# Side-chain swaps in a nanobody against a Lactococcus DUF5659 protein

The surface covered by this nanobody was built mostly from β-strands, with an open backbone edge beside a patch of aromatic side chains. It belongs to a DUF5659 domain-containing protein from Lactococcus, of which the sequence here may be a single domain. Every structure and effect described came from computation, and none was confirmed by experiment.

Target sequence: MENLKDKMYFCYSNKQKDFLNQKGIASLFSARHAKTNKLFYVFYQSEELGQALTEFTEKKAEFFKNN

Starting nanobody: QVQLVESGGGLVQAGGSLRLACIASGRTSSIFIMAWFRQAPGKEREFVAAIDWSSGNTYYGESVKGRFTISRDNAKNTVYLQMNRLKPEDTAVYFCAAITDDEDSGDEHDGRAFWGQGTQVTVSS

Modelled complex:
């Protein structure tokens, strides 16, 4: 199995992490990024993750548009 | 361009201990987290422990807290996993991982993992 497990997504938003969890996409672990000192959650990149991230962005934009 | 070689696996009786080691080589200056994962047959790869390369902060999966300790030796580019009070449920192939930024991407969300080939740990009852 090549490449998808070699690519990671670093999530710096608790709201985004919670949304991904609701979609059944769990982080591998969380840590503090050595260069930025930010707390982040590590995920495998995947098609499923990419689709969920797009949906998150669209729902966030829709929310601000209506409020 | 990070290579990882695990060692220290084997057969041990329940209640026993093992110490795993993982030696990193190549572009080790890009590593910011070293981690251990494990995979039992028919299961997905499970997070075990991680250590922040610069700060030394450690992180553990719930199933191993209090029994396993991750540590590092910067001079040897080596990370260790001390496994105590081993249970049959700990039986798995243990993989070392080096977590880096994706240097070809300007997006702070993009990262890379480099994986070792794994070392077998078998805990007999």
């Amino acid at each position: 199995m090549e490449n998808l497990k070699d690519k990671m997504y670093f999530c710096y938003s608790n709201k985004q992490k919670d949304f991904l969890n609701q979609k059944g996409i769990a982080s591998l672990f969380s840590a503090r990024h050595a260069k930025t000192n930010k707390l982040f959650y590590v995920f495998y990149q995947s098609e499923e993750l990419g689709q969920a991230l797009t949906e998150f962005t669209e729902k966030k934009a829709e929310f601000f548009k209506n409020n | 361009q990070v290579q990882l070689v695990e060692s220290g696996g084997g057969l041990v009786q329940a209640g026993g201990s093992l110490r795993l080691a993982c030696i990193a080589s190549g572009r080790t200056s890009s590593i910011f987290i070293m981690a251990w994962f494990r995979q039992a047959p028919g299961k997905e790869r499970e997070f075990v422990a991680a250590i922040d390369w610069s700060s030394g902060n450690t992180y553990y999966g719930e199933s191993v807290k209090g029994r396993f300790t991750i540590s590092r030796d910067n001079a040897k580019n080596t990370v260790y996993l001390q496994m105590n009070r081993l249970k049959p449920e700990d039986t798995a192939v243990y993989f070392c991982a080096a977590i880096t930024d994706d240097e070809d991407s300007g997006d702070e969300h993009d990262g890379r993992a480099f994986w070792g080939q794994g070392t077998q740990v078998t805990v007999s009852s």

Numbering runs sequentially along each chain, without an antibody scheme. At the start, the binder's CDR3 ran alongside the target's edge, making backbone hydrogen bonds to Asp6, Met8 and Phe10. The binder's CDR1, CDR2 and framework covered target Phe29, Phe40 and their neighbours. Each trial made swaps in the reference, the best design up to that point.

## Trial 1: R112Y

Placed in the starting design, R112Y shifted predicted binding favorably. The binder's Arg112 had only grazed target Asp6 and Met8, whereas tyrosine lay against target Lys5 and Lys7. An aromatic ring can cover the hydrocarbon stems of lysines without adding another positive charge, which may explain the gain. Binder Trp115 also gained hydrogen bonds to target Leu4 and Asp6. This became the reference.

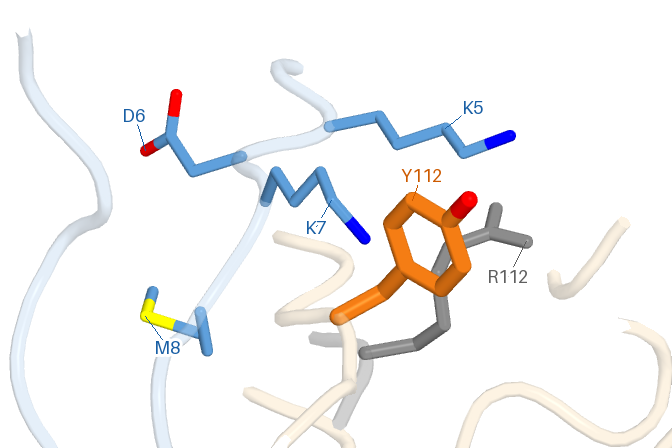
R112Y beside target Lys5, Asp6, Lys7 and Met8, with the old side chain gray, the new one orange and target residues blue. Each close-up shows one of several predicted models, with close polar atoms joined by dashes; the text counts only contacts that most of the models share.

## Trial 2: A113F

With A113F, predicted affinity was far lower than the reference's. Binder Ala113 had made a backbone hydrogen bond to target Asp6 and rested against Met8. The variant could not be placed reliably on the target, perhaps because a rigid ring was too large for this spot. Alanine stayed.

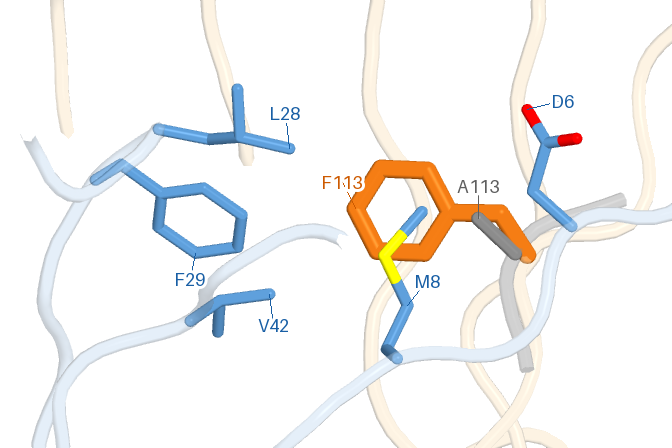
A113F with target Asp6, Met8, Leu28, Phe29 and Val42.

## Trial 3: F32L and D110T

For F32L with D110T, predicted binding was higher. Binder Leu32 kept phenylalanine's contact with target Phe10 and traded Phe40 for His33, Ala34 and Lys35. Binder Thr110, like the aspartate before it, only brushed the target, while binder Asp101 formed a salt bridge with target Lys35. Either swap could have been responsible, and both were carried forward.

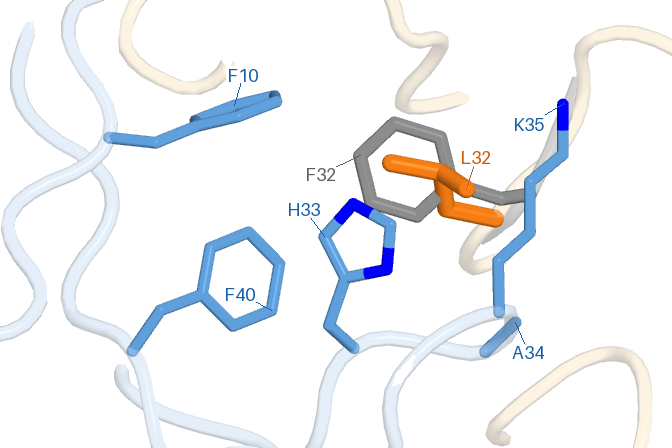
F32L with target Phe10, His33, Ala34, Lys35 and Phe40.

## Trial 4: D52Q, T100P, D101L and Y112S

The variant carrying D52Q, T100P, D101L and Y112S was predicted to lower affinity. Serine was too short to cover target Lys5 and Lys7 as tyrosine had. Binder Leu101 exchanged the salt bridge for contact with target Phe10, His33 and Phe40, but the pose moved and binder Leu32 lost much of its packing. The other swaps changed little locally, and the reference stood.

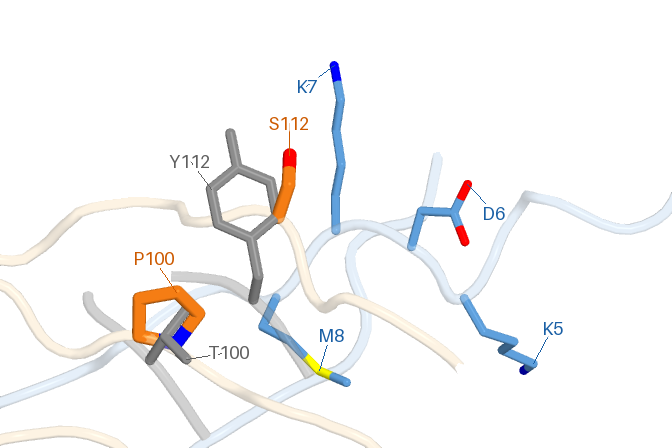
Y112S and T100P, with target Lys5, Asp6, Lys7 and Met8.

## Trial 5: H109N and A113I

Together, H109N and A113I shifted modelled binding unfavorably. Binder Asn109 preserved the hydrogen bonds to target Phe10's backbone and the contact with Tyr9, but lost histidine's contact with Tyr12. Binder Ile113 kept its backbone bond and touched target Asp6 as well as Met8. The lost ring contact was a possible cost, though neither swap was isolated. The pair was dropped.

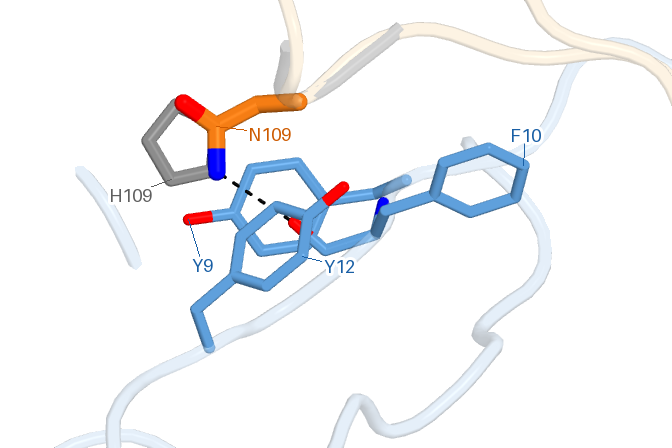
H109N with target Tyr9, Phe10 and Tyr12.

## Trial 6: S29N, L32N, G111D and A113S

With S29N, L32N, G111D and A113S, predicted affinity fell far below the reference's. No dependable binding arrangement emerged. Binder Leu32 and Ala113 had both made nonpolar contacts, and Gly111 had bonded to target Met8's backbone. Polar side chains may have suited these sites poorly, but the blame could not be divided. Nothing was kept.

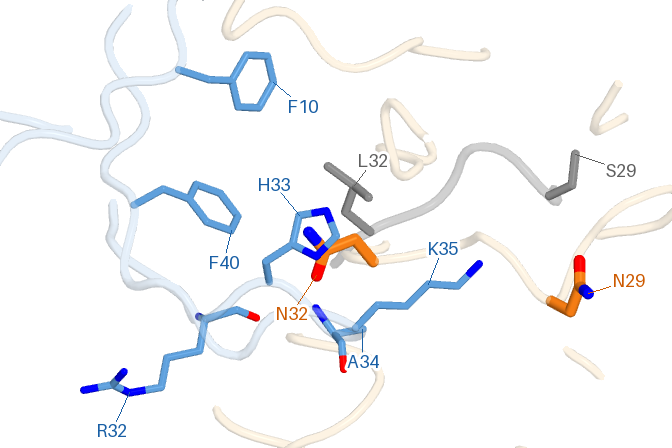
L32N and S29N, with target Phe10, Arg32, His33, Ala34, Lys35 and Phe40.

## Trial 7: I33L, S55G, E108P and H109N

For I33L, S55G, E108P and H109N combined, computed binding was higher. Binder Leu33 still met target Phe29 and Phe40 and now reached Ala31, plausibly fitting that hydrophobic patch better. Binder Pro108 retained a backbone bond to target Tyr12, although neither it nor Asn109 lay against that ring. Binder position 55 made no lasting contact.

All four swaps entered the reference. Since H109N had also appeared in trial 5, losing the Tyr12 packing was evidently tolerable in some settings.

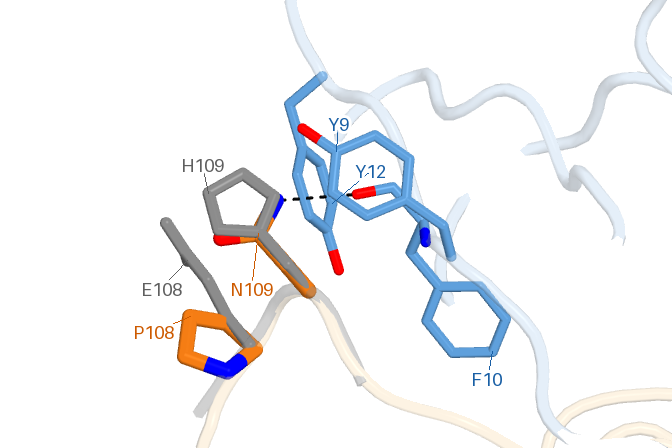
H109N and E108P, with target Tyr9, Phe10 and Tyr12.

## Trial 8: D52N, D101P, Y112I and A113I

The set D52N, D101P, Y112I and A113I was predicted to enhance affinity. Binder Asn52 gained a hydrogen bond to target Arg32's backbone, something an amide can donate and a charged aspartate cannot. Binder Ile112 still covered target Lys5, and Ile113 lay against target Asp6 and Met8. Binder Pro101 gave up the salt bridge to target Lys35, which therefore seemed dispensable. All four were carried forward, with no individual credit assignable.

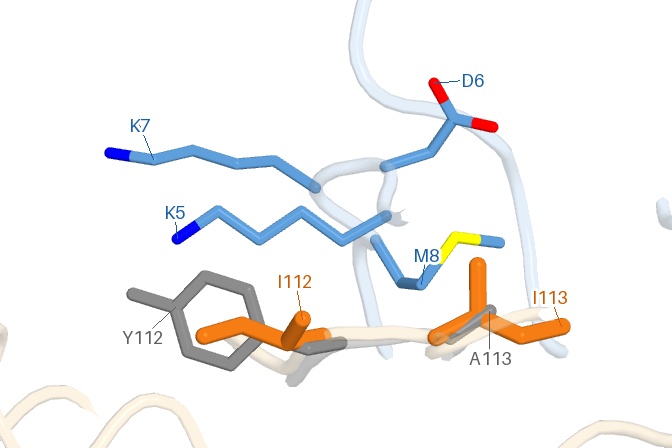
A113I and Y112I, with target Lys5, Asp6, Lys7 and Met8.

## Trial 9: N52Y, Y59K, G111S and F114W

Introducing N52Y, Y59K, G111S and F114W shifted predicted binding very unfavorably. The variant's placement was uncertain, leaving only the old contacts to reason from. Binder Asn52 and Tyr59 had both bonded to target Arg32's backbone, Gly111 had paired with target Met8, and Phe114 had covered target Lys5. Disturbing any of these could have mattered. The reference stood.

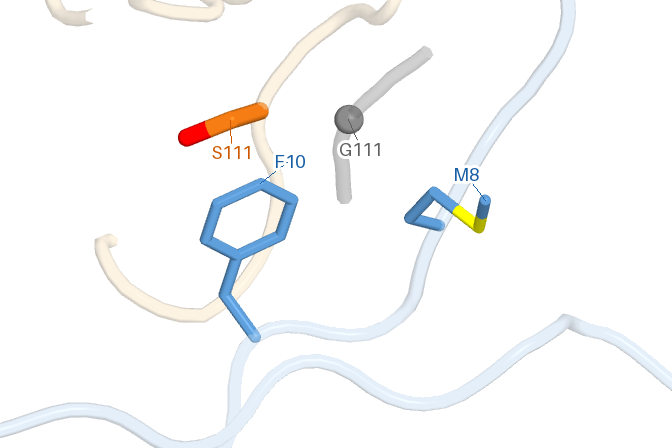
G111S with target Met8 and Phe10.

## Trial 10: Y59H, P108D, G111F and I113T

With Y59H, P108D, G111F and I113T, modelled affinity was much lower. Binder His59 touched target Ala31 and Arg32 but lacked tyrosine's hydrogen bond. Binder Phe111 kept its backbone bond and met target Phe10, Thr113 no longer lay against target Asp6, and Asp108 made no lasting contact. Binder Leu33 and Ala50 also lost contacts, suggesting a looser fit over the hydrophobic patch. The set was dropped.

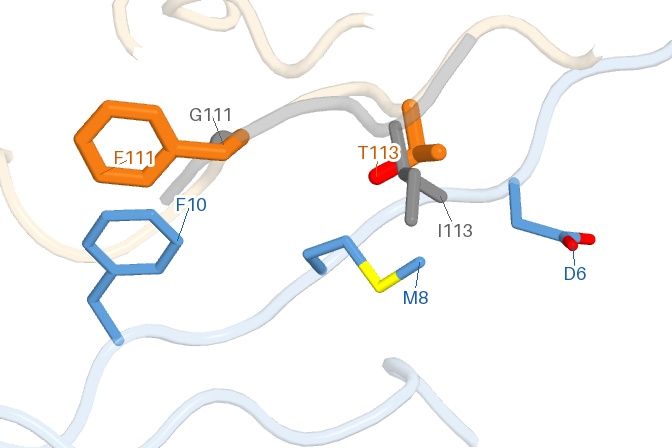
I113T and G111F, with target Asp6, Met8 and Phe10.

## Trial 11: N109I

For N109I, predicted binding held about steady. Isoleucine kept the contact with target Tyr9 and the backbone pairing with Phe10, losing asparagine's side-chain hydrogen bond. That bond apparently added little, whereas main-chain pairing is available to most residue types. The reference kept Asn109.

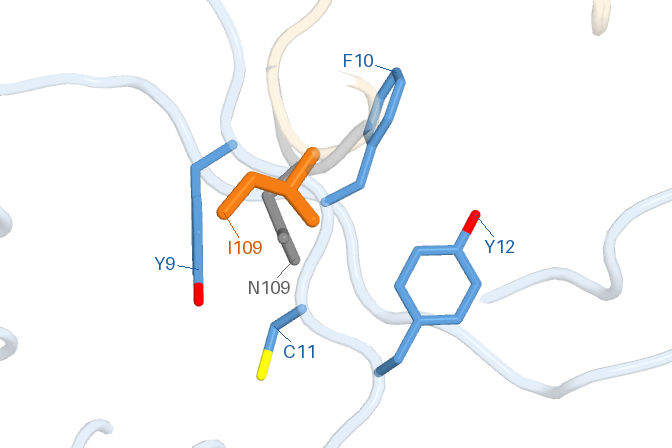
N109I with target Tyr9, Phe10, Cys11 and Tyr12.

## Trial 12: L32V, P108W, G111E and F114W

The variant with L32V, P108W, G111E and F114W was predicted to lower affinity sharply. It found no reliable position on the target. Valine shortened the binder side chain that had reached target Phe10, while the other swaps added bulk along the paired CDR3 stretch. Crowding there was one possible cause. None was retained.

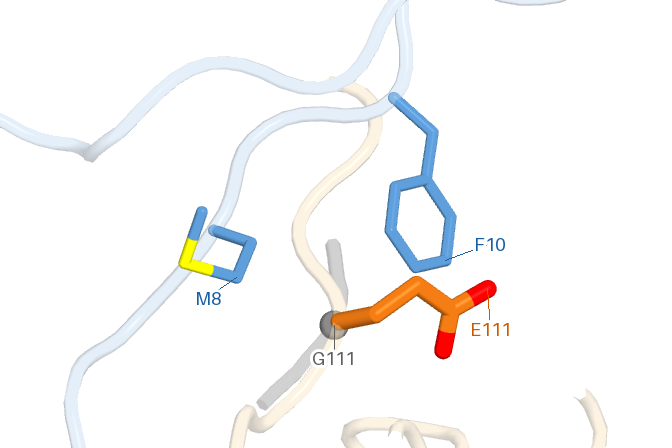
G111E laid onto the reference's pose, with target Met8 and Phe10.

## Trial 13: A50N, N52D, Y59H and G111H

Placed in the reference, A50N, N52D, Y59H and G111H greatly weakened predicted binding. Binder Asn50 gained a bond to target Ser30's backbone, but Asp52 and His59 both lost theirs to target Arg32. Binder His111 touched target Phe10 while Leu32 lost that contact, as though the new ring had displaced it. The reference was unchanged.

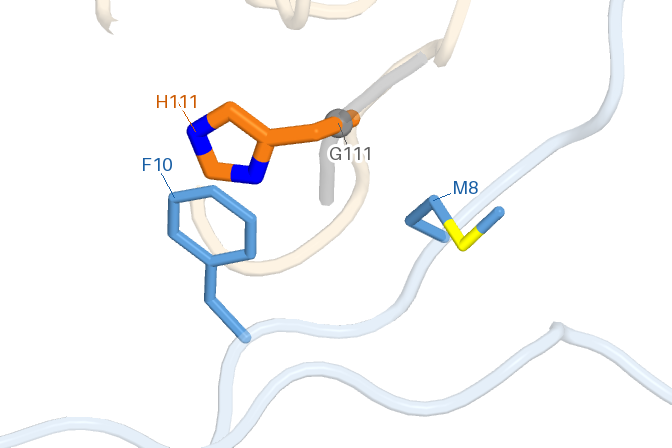
G111H with target Met8 and Phe10.

## Trial 14: L33I, S54I, Y59V and T110F

With L33I, S54I, Y59V and T110F, computed affinity was far lower. Binder Ile54 gained contact with target Ala34, and Phe110 with target Tyr9 and Gln45. However, binder Ile33 and Val59 both let go of target Ala31, and valine could not bond to Arg32. Those losses may have outweighed the new packing. The swaps were discarded.

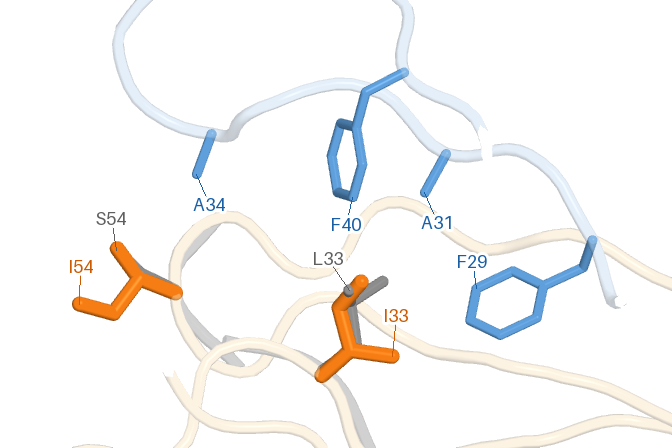
L33I and S54I, with target Phe29, Ala31, Ala34 and Phe40.

## Trial 15: I113N

For I113N alone, predicted binding was much lower. Asparagine kept the backbone bond and touched the same target residues, Asp6 and Met8, but binder Ile112 and Phe114 slipped off target Lys5, and binder Phe37 off target Phe29. A polar amide probably sat poorly against methionine and unsettled its surroundings. With trial 2, this suggested a site suited to modest nonpolar side chains. Isoleucine stayed.

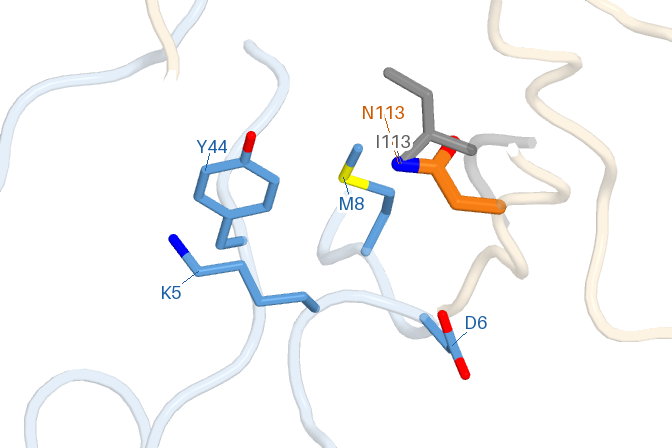
I113N with target Lys5, Asp6, Met8 and Tyr44.

## Trial 16: L33F, A50E, D102K and G111A

The combination of L33F, A50E, D102K and G111A was predicted to be strongly affinity-lowering. No trustworthy complex resulted. Binder Leu33 and Ala50 had both rested against target Phe29, where a larger ring or a buried charge could be costly. The swaps also put a positive charge near target Lys7 and a methyl group at binder position 111, so the cause stayed open. All were dropped.

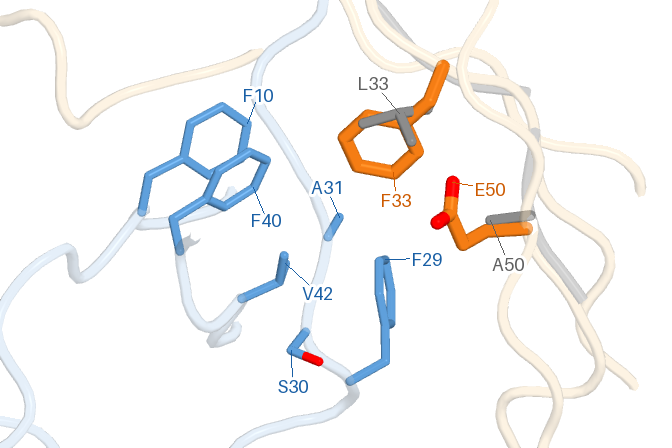
L33F and A50E, with target Phe10, Phe29, Ser30, Ala31, Phe40 and Val42.

## Trial 17: S54I and G111L

Adding S54I and G111L shifted modelled binding very unfavorably. The variant could not be positioned with confidence. Binder Ile54 had been accommodated beside target Ala34 in trial 14, so suspicion fell more on position 111. Glycine may have let the binder's backbone approach target Met8 and Phe10 closely, although it was never swapped alone. The reference stood.

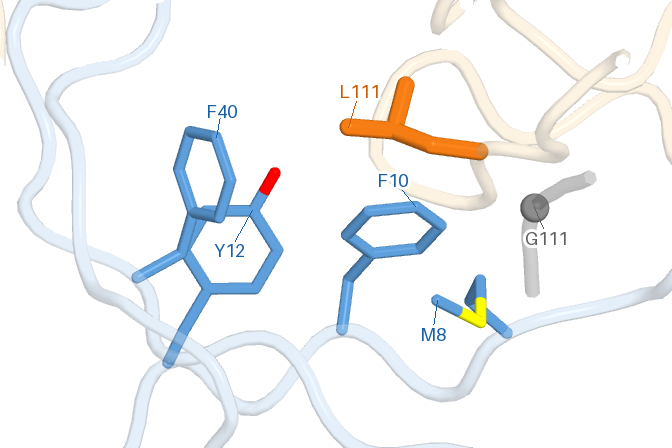
G111L with target Met8, Phe10, Tyr12 and Phe40.

## Trial 18: L32M and Y59L

With L32M and Y59L, predicted affinity dropped far below the reference's. Binder Met32 preserved the contact with target Phe10. Binder Leu59 touched target Ser30 but lost both the Ala31 contact and the Arg32 hydrogen bond. This made the loss of tyrosine's ring and hydroxyl the likelier cause. Neither swap was kept.

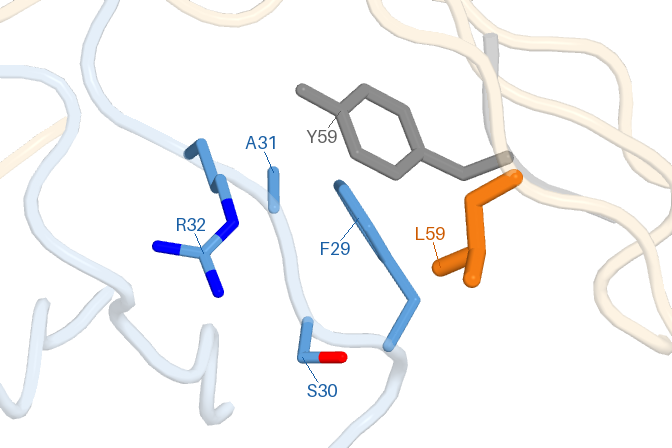
Y59L with target Phe29, Ser30, Ala31 and Arg32.

## Trial 19: L33G, T100I, N109K and T110D

For L33G, T100I, N109K and T110D together, expected binding was far lower. The variant had no convincing placement. Glycine removed the binder side chain that had bridged target Phe29, Ala31 and Phe40, and new charges entered the stretch beside target Tyr9 and Phe10. Either change might have contributed. The reference stood.

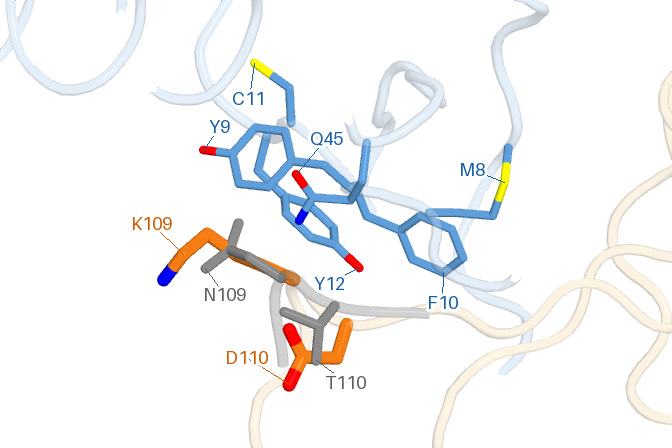
N109K and T110D, with target Met8, Tyr9, Phe10, Cys11, Tyr12 and Gln45.

## What the target wants from a binder

The best design was the reference set in trial 8. It had a confidently modelled interface and far better predicted binding than the start.

Final nanobody: QVQLVESGGGLVQAGGSLRLACIASGRTSSILLMAWFRQAPGKEREFVAAINWSGGNTYYGESVKGRFTISRDNAKNTVYLQMNRLKPEDTAVYFCAAITPDEDSGDPNTGIIFWGQGTQVTVSS

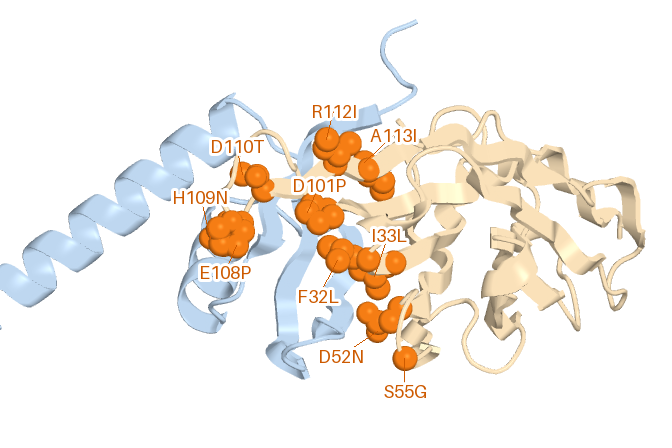
The whole final complex, with the target pale blue, the binder pale orange and side chains that differ from the start as orange spheres.

The predictions favored a binder strand paired with the target's edge: binder Asn109, Gly111, Ile113 and Trp115 bonded to the backbones of target Phe10, Met8, Asp6 and Leu4. Position 109 accepted asparagine or isoleucine, while 113 suited alanine or isoleucine. Uncharged, hydrophobic side chains at binder positions 112 and 114 covered target Lys5.

Beside that strand, the favored design put binder Leu32 and Ile99 against target Phe10, and gathered Leu33, Phe37, Phe47, Ala50 and Ile99 around target Phe29. Binder Asn52 and Tyr59 supplied hydrogen bonds to target Arg32's backbone.

The clearest things to avoid were a large ring or a polar amide at binder position 113, each tested alone. The predictions also argued against replacing binder Gly111 or Tyr59: every variant that did so fared far worse, though always in company with other swaps.